# Side-chain requirements of a nanobody against S-(2-succino)cysteine N-acetyltransferase

The surface that the nanobody covered on *Bacillus subtilis* S-(2-succino)cysteine N-acetyltransferase consisted mostly of loops. One stretch, rich in proline and glycine, carried a tryptophan, and a second ran from the end of a helix into a strand.

Target sequence: MKPRYRLAVERDAEQLLELTLRAYEPIRKLGIRFAAAHADLDLVLKNIRENACYVMEEDGRIIATITLRMPWGKQPGPYGVPHIWWFAVDPDTGKKGIGTKLLQWLEETILRDTLKVPFVSLGTADKHPWLIEMYERKGYVRSGEQDLGKGHITVYMKKQLRHDL

Starting nanobody sequence: QVQLQESGGGLVQAGGSLRLSCTTSGFTSSYLIDSWFRQAPGEEREFVGAILTDSGMADYADSVKGRFTISRDNAKNTFYLQMNSLKTEDTAVYYCAKYNGPKSARSPESYDYWGQGTQVTVSS

Folding the sequences together gives this model.
């Protein structure tokens, strides 16, 4: 069965909330205060309404999600390019590589081929060094840091998606 | 020398249409977003809409959504604002601009390069 990718709709919100809270359990244990880690239904609905919230479905079930915050949105990223946020994979699938497939689809199909943007950015945490290393292996480069008062230093990373001039 | 120049403004009756043009020159790098703003007398500049320069995906202020459309002709270094179903409250000086970040593309403070403006007047 091939996975399907689509924008979330409001009726997905309860399933997305449950997936998000399961996926962010390790983040909560580290004391990292990402907004998604303590999400409620209102925050999920706000994300669906205000941002580009994508879902990956398999067999009619949402198994992963990733959001783009656009430069013209209410909460743009720090570099004037689309910004990845709320990236979560359902830990209960028992499948490997779901996050990699979703990120690759977003980078290639949405960002590079559809939006045709030169870069994407994301933020992660200094207290979660294996996430930093994972993104580095996927071609992201550290580009800045910021203390947002959330119990960790936010590490900003960027990836070049187009090498043409 | 970096320049943006608006054209196509004028007087139009309510319910009518106008198309504004913004011709750009002298830019040495690709800018991600081209935008339109407007300013009525005694008011601050107000976001109208923005377009991704390469893909053509656009976003608009709620007050103009469904009535205004931004398009781009990359071969002519020109982008456009098609204004349909005009209302008297659309009366303003319209400015084109190129987004520079890092703040929201809806914020005038995110823009270093502006045109001189073109007047649109909508009569009842």
């Amino acid at each position: 069965m091939k996975p399907r990718y689509r924008l979330a709709v409001e009726r997905d919100a309860e399933q997305l909330l449950e997936l998000t809270l399961r996926a962010y359990e390790p983040i909560r244990k580290l004391g990292i205060r990402f907004a998604a880690a303590h999400a409620d239904l209102d925050l999920v609905l706000k994300n669906i309404r205000e941002n580009a919230c994508y879902v990956m479905e398999e067999d009619g079930r949402i198994i992963a999600t990733i959001t783009l915050r656009m430069p013209w949105g209410k909460q743009p990223g720090p570099y004037g390019v689309p910004h990845i946020w709320w990236f979560a994979v359902d830990p209960d699938t028992g499948k490997k590589g779901i996050g990699t497939k979703l990120l690759q689809w977003l980078e290639e199909t949405i960002l590079r081929d559809t939006l045709k943007v030169p870069f994407v950015s994301l933020g992660t945490a200094d207290k979660h060094p294996w996430l930093i290393e994972m993104y580095e292996r996927k071609g992201y480069v550290r580009s800045g840091e910021q203390d947002l008062g959330k119990g960790h230093i936010t590490v900003y990373m960027k990836k070049q998606l187009r090498h043409d001039l | 020398q970096v320049q943006l120049q608006e054209s196509g403004g004028g007087l139009v009756q309510a319910g009518g249409s106008l198309r504004l043009s913004c011709t750009t020159s002298g830019f040495t790098s690709s800018y991600l977003i081209d935008s339109w703003f407007r300013q009525a007398p005694g008011e601050e500049r107000e976001f109208v809409g923005a377009i991704l320069t390469d893909s053509g995906m656009a976003d608009y202020a709620d007050s103009v959504k469904g009535r205004f459309t931004i398009s781009r002709d990359n071969a002519k270094n020109t982008f456009y604002l098609q204004m349909n179903s005009l209302k008297t409250e659309d009366t303003a000086v319209y400015y084109c601009a190129k987004y520079n970040g890092p703040k929201s593309a809806r914020s005038p403070e995110s823009y270093d390069y502006w045109g001189q403006g073109t007047q649109v007047t909508v009569s009842s």

Residues were numbered sequentially along each chain, without an antibody numbering scheme. In the starting model, binder residues I33, L52, M57, D59, A105 and R106 surrounded target W72. Binder S104, A105 and R106, in CDR3, hydrogen-bonded to the backbone of that loop. On the second stretch, binder S55 bonded to the backbone of target L115, while binder L32 lay against target V117 and nearby V81.

All structures and changes in binding were computed by structure prediction, and none was measured experimentally. Each candidate was made from the best design so far, the incumbent, and compared with it.

## 1. I33V and D54S

Together, I33V in CDR1 and D54S in CDR2 were predicted to diminish binding, though with some doubt. The shorter valine still touched target P71 but no longer reached W72. Binder position 54 traded a salt bridge with target R162 for a hydrogen bond to the L115 backbone and contact with K116. Either loss could have mattered, and the starting design remained the incumbent.

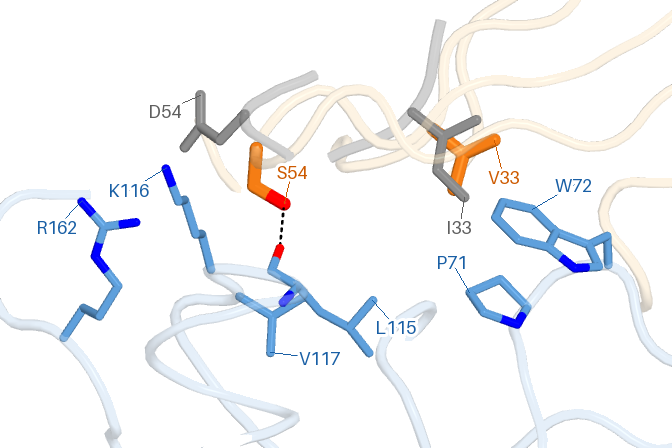
I33V and D54S near target P71, W72, L115, K116 and R162, with old side chains gray, new ones orange and target residues blue. The close-ups each come from a single predicted structure, whose polar contacts are dashed; the description keeps to bonds found in a majority of the models.

## 2. Y99F and S104N

The CDR3 substitutions Y99F and S104N left predicted binding essentially unchanged. Phenylalanine, lacking the tyrosine hydroxyl, kept contact with target G80 but lost P71. Asparagine stayed against target P76 without serine's hydrogen bond to the G73 backbone. Gains elsewhere, including a hydrogen bond from binder D59 to target W72, may have compensated. Neither substitution was kept.

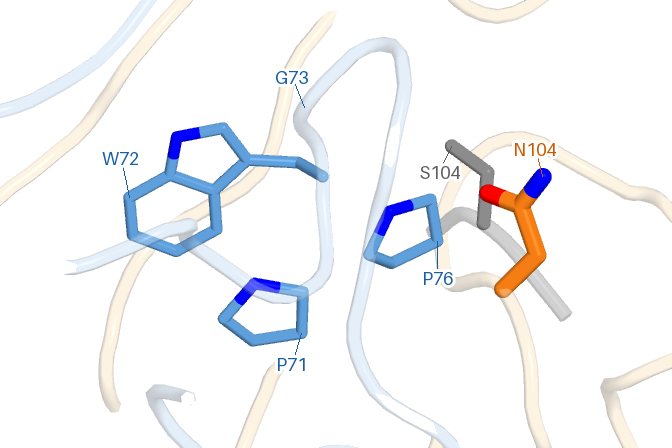
S104N beside target P71, W72, G73 and P76.

## 3. I33V and D59W

Combining I33V with D59W in CDR2 was predicted to diminish binding sharply. Both original residues had rested against target W72, and the new candidate could not be placed with confidence. A bulky indole at binder position 59 may have crowded the target's own tryptophan, although its effect was not isolated. The incumbent stood.

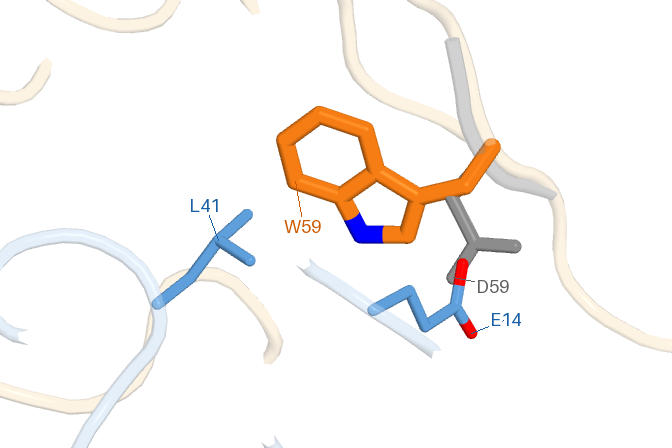
D59W with target E14 and L41, the old binder superimposed on the new pose.

## 4. A50R and Y99H

A50R in CDR2 and Y99H in CDR3 greatly diminished predicted binding and were discarded. Binder A50 had only grazed target W72, while binder Y99 had lain against target P71 and G80. No reliable pose emerged. A long, charged arginine may have been hard to accommodate beside the tryptophan, and histidine offered the loop a smaller, more polar ring.

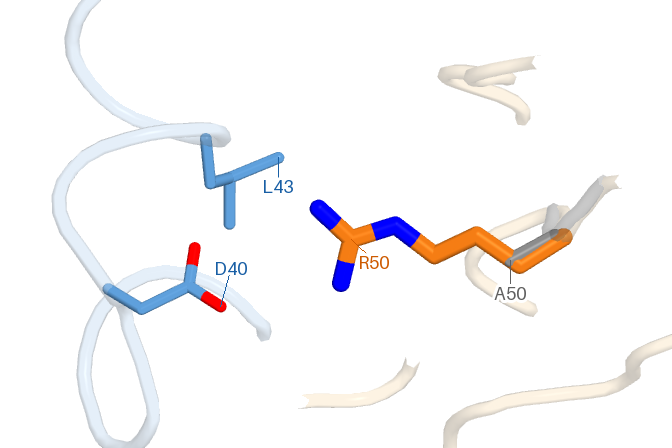
A50R with target D40 and L43, the old binder overlaid on the new pose.

## 5. I33V and N100S

Pairing I33V with N100S in CDR3 was predicted to boost binding. Valine again kept target P71 and lost W72, while binder position 100 made no consistent target contact before or after. New contacts formed between binder L32 and target P118, and between binder A105 and target P71. The binder's loops may have settled differently, but contacts at the substituted positions did not explain the gain. This candidate became the incumbent.

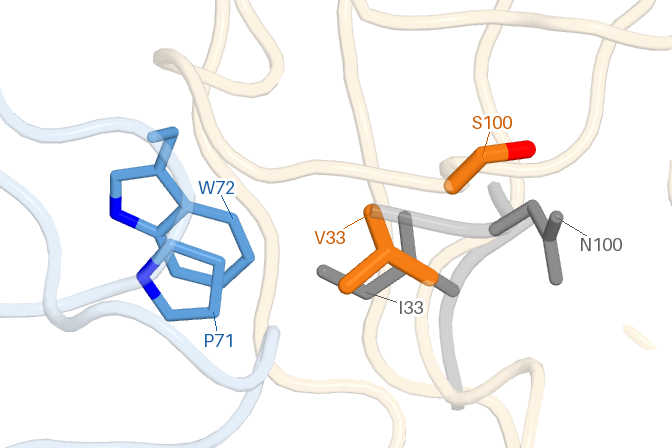
I33V and N100S, shown with target P71 and W72.

## 6. D54P and D59V

With D54P and D59V, both in CDR2, binding was predicted to diminish severely. The aspartates had provided a salt bridge to target R162 and a contact with target W72, respectively, and after their replacement the pose was uncertain. Proline could have distorted the binder's loop, or branched, nonpolar valine could have fitted poorly beside the tryptophan. The pair was dropped.

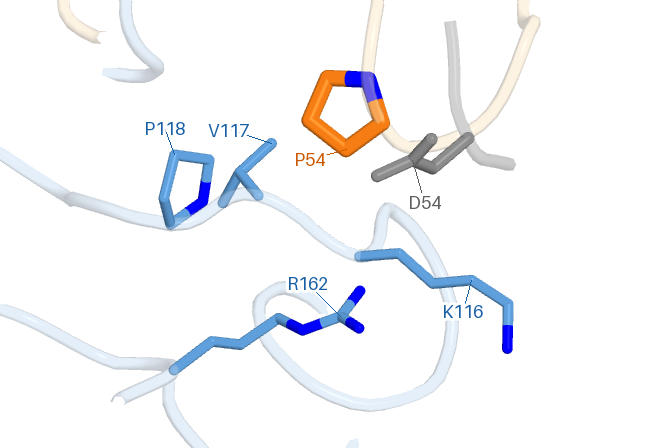
D54P near target K116, V117, P118 and R162.

## 7. D54S and S107Y

D54S, together with S107Y in CDR3, boosted predicted binding, and both were carried forward. Serine again replaced the salt bridge to target R162 with a hydrogen bond to the L115 backbone and contact with K116. Neither residue at binder position 107 engaged the target steadily. Binder S55 lost contact with target K116, as did binder A105 with target P71.

The salt bridge was evidently dispensable here. Yet I33V and D54S, probably unfavorable as a pair in candidate 1, now both belonged to the incumbent. This suggested an indirect contribution from the accompanying CDR3 substitutions, which the contacts did not explain.

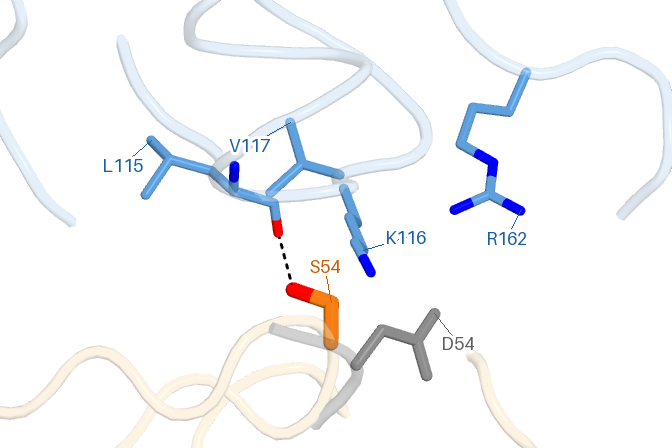
D54S among target L115, K116, V117 and R162.

## 8. S55P and D59V

The CDR2 pair S55P and D59V was predicted to diminish binding by a wide margin. Binder S55 had touched target L115, and binder D59 target W72, but the variant had no dependable placement. Proline removed a hydroxyl and restricted the backbone, effects that could not be separated from the loss of the aspartate. The incumbent was retained.

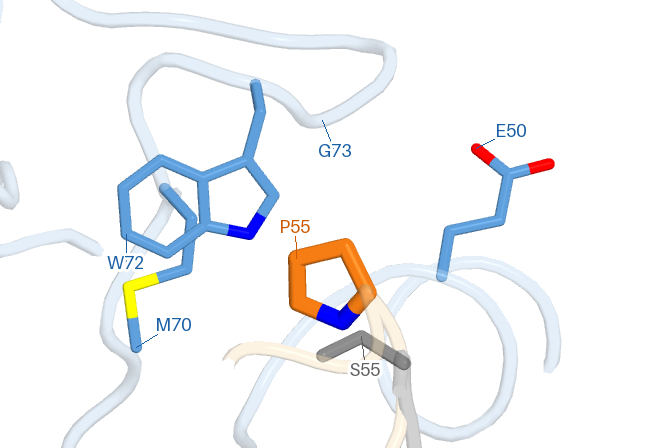
S55P with target E50, M70, W72 and G73, the old binder superimposed on the new pose.

## 9. S55L and D59V

Introducing S55L with D59V strongly diminished modelled binding, and neither was kept. The pose was again too uncertain to show what became of the contacts with target L115 and W72. Leucine lacks proline's backbone restriction, so that restriction could not be the common explanation. D59V had now accompanied three different partners with the same result, making it the likeliest shared cause, although it was never tested alone.

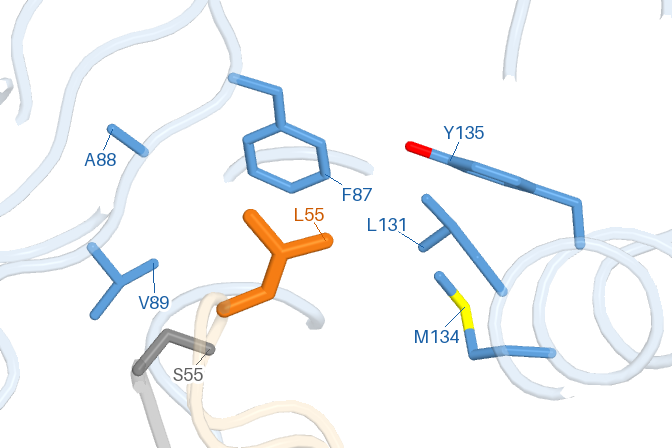
S55L with target F87, V89, L131, M134 and Y135, the old binder overlaid on the new pose.

## 10. S54V and M57F

S54V and M57F in CDR2 were predicted to diminish binding. Valine still touched target K116 but, having no hydroxyl, lost the hydrogen bond to the L115 backbone. Phenylalanine preserved methionine's contacts with target W72 and L115 and added M70. Elsewhere, binder F47 gained contact with target W72, binder R106 shifted its packing from target W72 to K74, and binder Y99 lost target P71. The added contacts apparently did not repay the losses, and the incumbent stayed.

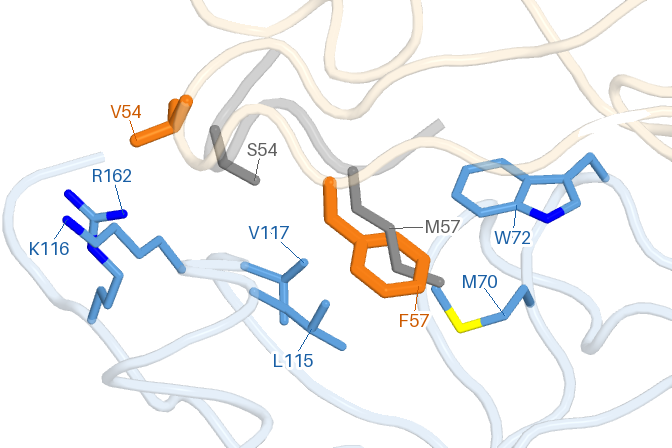
S54V and M57F near target M70, W72, L115 and K116.

## 11. P102G

On its own, P102G in CDR3 made no appreciable difference to predicted binding. Proline had only brushed target G77 and P78, whereas glycine formed a hydrogen bond with P78 through the two backbones. Binder R106, however, no longer lay against target W72. That loss, or the cost of ordering a more flexible loop, may have cancelled the new bond. Proline was retained.

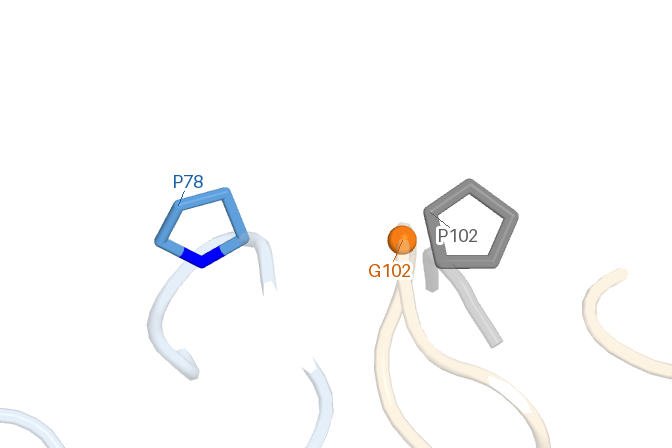
P102G beside target P78.

## 12. L32F and L52F

For L32F in CDR1 with L52F in CDR2, the prediction was greatly diminished binding. Binder L32 had contacted target V81 and P118, and binder L52 had met target W72 and L115. Both replacements were hydrophobic, yet no credible pose resulted, suggesting that at least one site could not accept the larger, rigid ring. The candidate was set aside.

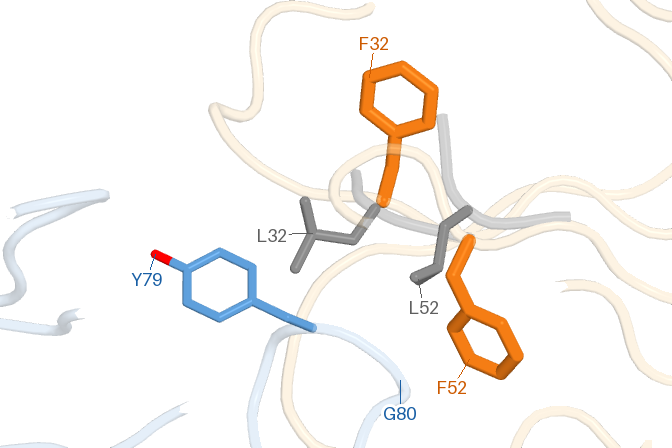
L32F and L52F with target Y79 and G80, the old binder superimposed on the new pose.

## 13. L32Y

The single substitution L32Y was predicted to boost binding and entered the incumbent. Tyrosine maintained the contacts with target V81 and P118 and extended to F119, while binder P102 settled against target P78. The broad ring probably covered this hydrophobic patch more fully than leucine had. Since binder position 32 accepted an aromatic residue, L52F became the likelier source of trouble in candidate 12, though a role for the tyrosine hydroxyl could not be excluded.

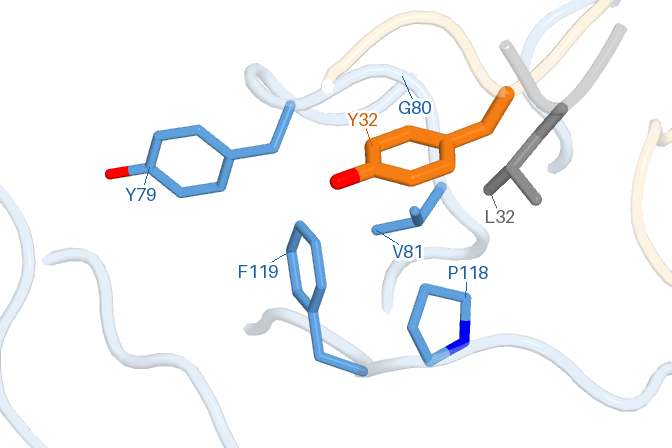
L32Y with target Y79, G80, V81, P118 and F119.

## 14. M57F and S110G

M57F, combined with S110G in CDR3, gave a slight boost to predicted binding, and both were adopted. By this stage methionine already touched target M70, W72 and L115, and phenylalanine met the same residues. Binder position 110 had no stable target contact in either form. A flat ring may have fitted the nonpolar surface more closely, but neither substitution could be credited alone. The result also pointed toward S54V as the liability in candidate 10.

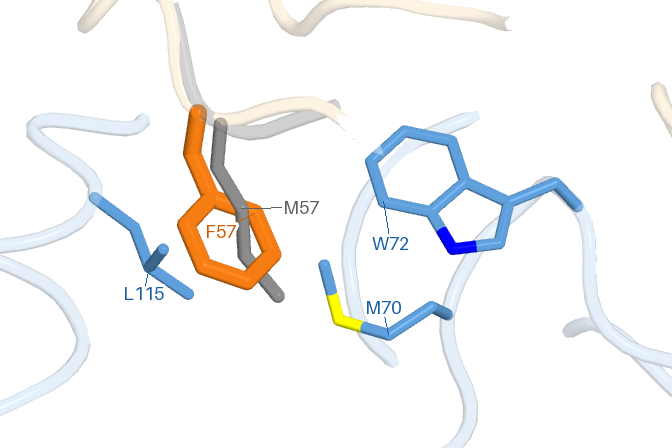
M57F beside target M70, W72 and L115.

## 15. F57L and A105Y

F57L in CDR2 and A105Y in CDR3 were predicted to diminish binding drastically. Binder F57 had covered target M70, W72 and L115, while binder A105 had touched target W72 and formed a main-chain hydrogen bond with P71. The variant could not be positioned reliably. Tyrosine may have been too large for so close an approach of the backbones, and losing the ring at binder position 57 may also have contributed. Both were rejected.

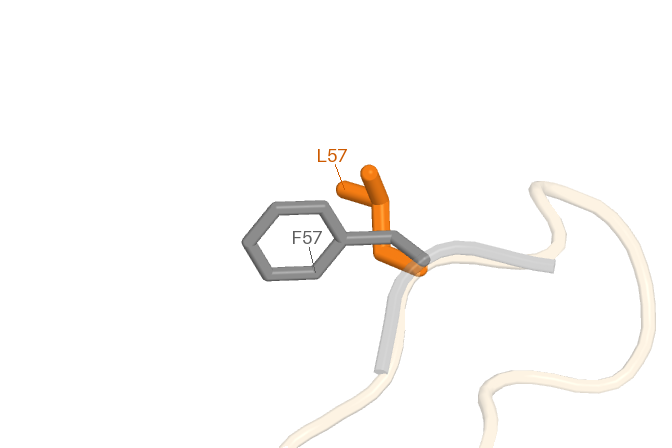
F57L with the old binder overlaid on the new pose and no target residue near enough to draw.

## 16. Y32E

Y32E alone steeply diminished computed binding, so tyrosine stayed. Glutamate retained contact with target P118 but lost V81 and F119, consistent with a carboxylate being poorly suited to a nonpolar patch. Binder S54 switched its hydrogen bond from the backbone of target L115 to that of K116, and binder P102 and R106 lost their packing against target P78 and W72, respectively. New hydrogen bonds from binder D59 and S104 to target W72 were apparently insufficient to compensate.

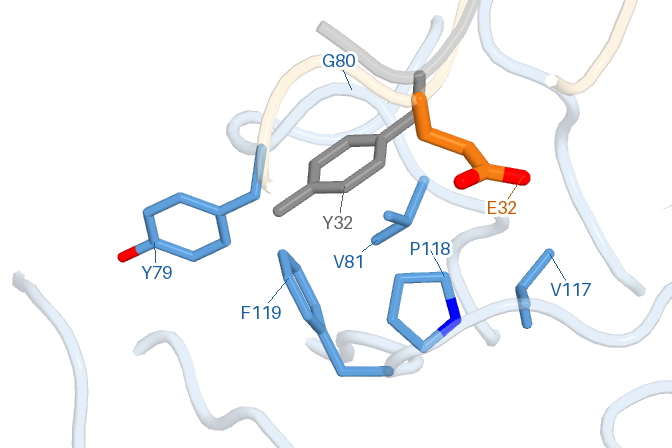
Y32E near target V81, V117, P118 and F119.

## 17. A50I

With A50I in CDR2, binding was predicted to remain about the same. Isoleucine touched target W72, as alanine did in the incumbent, but the pose shifted. Binder Y32 gained a hydrogen bond to the target G80 backbone and contact with V117 while losing F119. Binder S54 bonded to target R162, and binder V33 withdrew from target P71 and W72. The extra bulk seemed to redistribute contacts without net benefit, and alanine was kept.

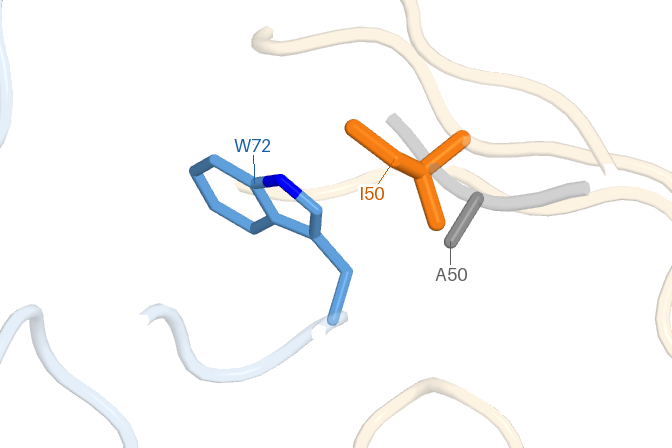
A50I beside target W72.

## The final design and the preferences of the target

The best design overall was candidate 14, which carried L32Y, I33V, D54S, M57F, N100S, S107Y and S110G. It was predicted to bind far better than the starting nanobody, and its interface was modelled with confidence.

Final nanobody sequence: QVQLQESGGGLVQAGGSLRLSCTTSGFTSSYYVDSWFRQAPGEEREFVGAILTSSGFADYADSVKGRFTISRDNAKNTFYLQMNSLKTEDTAVYYCAKYSGPKSARYPEGYDYWGQGTQVTVSS

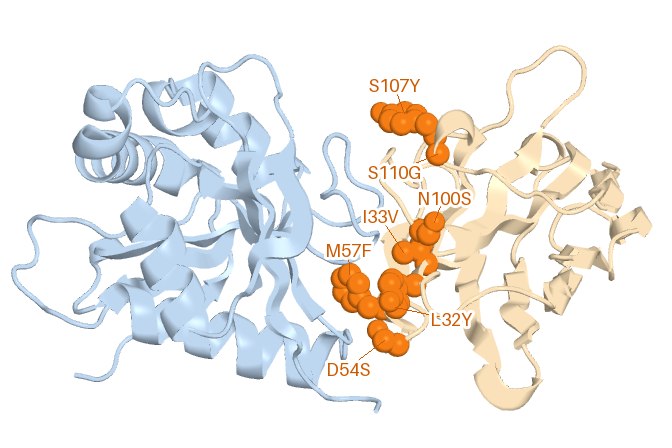
The whole final complex, with the target pale blue, the binder pale orange and side chains that differ from the start as orange spheres.

The predictions favored a binder that enclosed target W72 and covered the neighboring hydrophobic surfaces. Binder V33, A50, L52, F57, D59, A105 and R106 formed the enclosure, with aliphatic L52 and aromatic F57 also reaching target L115. The clearest individual preference was for tyrosine at binder position 32, spanning target V81, P118 and F119.

The favored hydrogen bonds were directed at the target backbone. Small, polar serines at binder positions 54 and 55 engaged target L115, and binder S104, A105 and R106 bonded to target G73, P71 and W72, respectively. The rings of binder Y99 and P102 lay along the same loop. Binder S100, Y107 and G110 arrived in favorable pairs without steady target contacts, so their separate value remained unknown.

The predictions argued most directly against a negative charge at binder position 32. On the less certain evidence of paired substitutions, they also disfavored replacing binder D59, introducing bulky residues as in A50R, L52F or A105Y, and putting proline or aliphatic side chains at binder positions 54 and 55.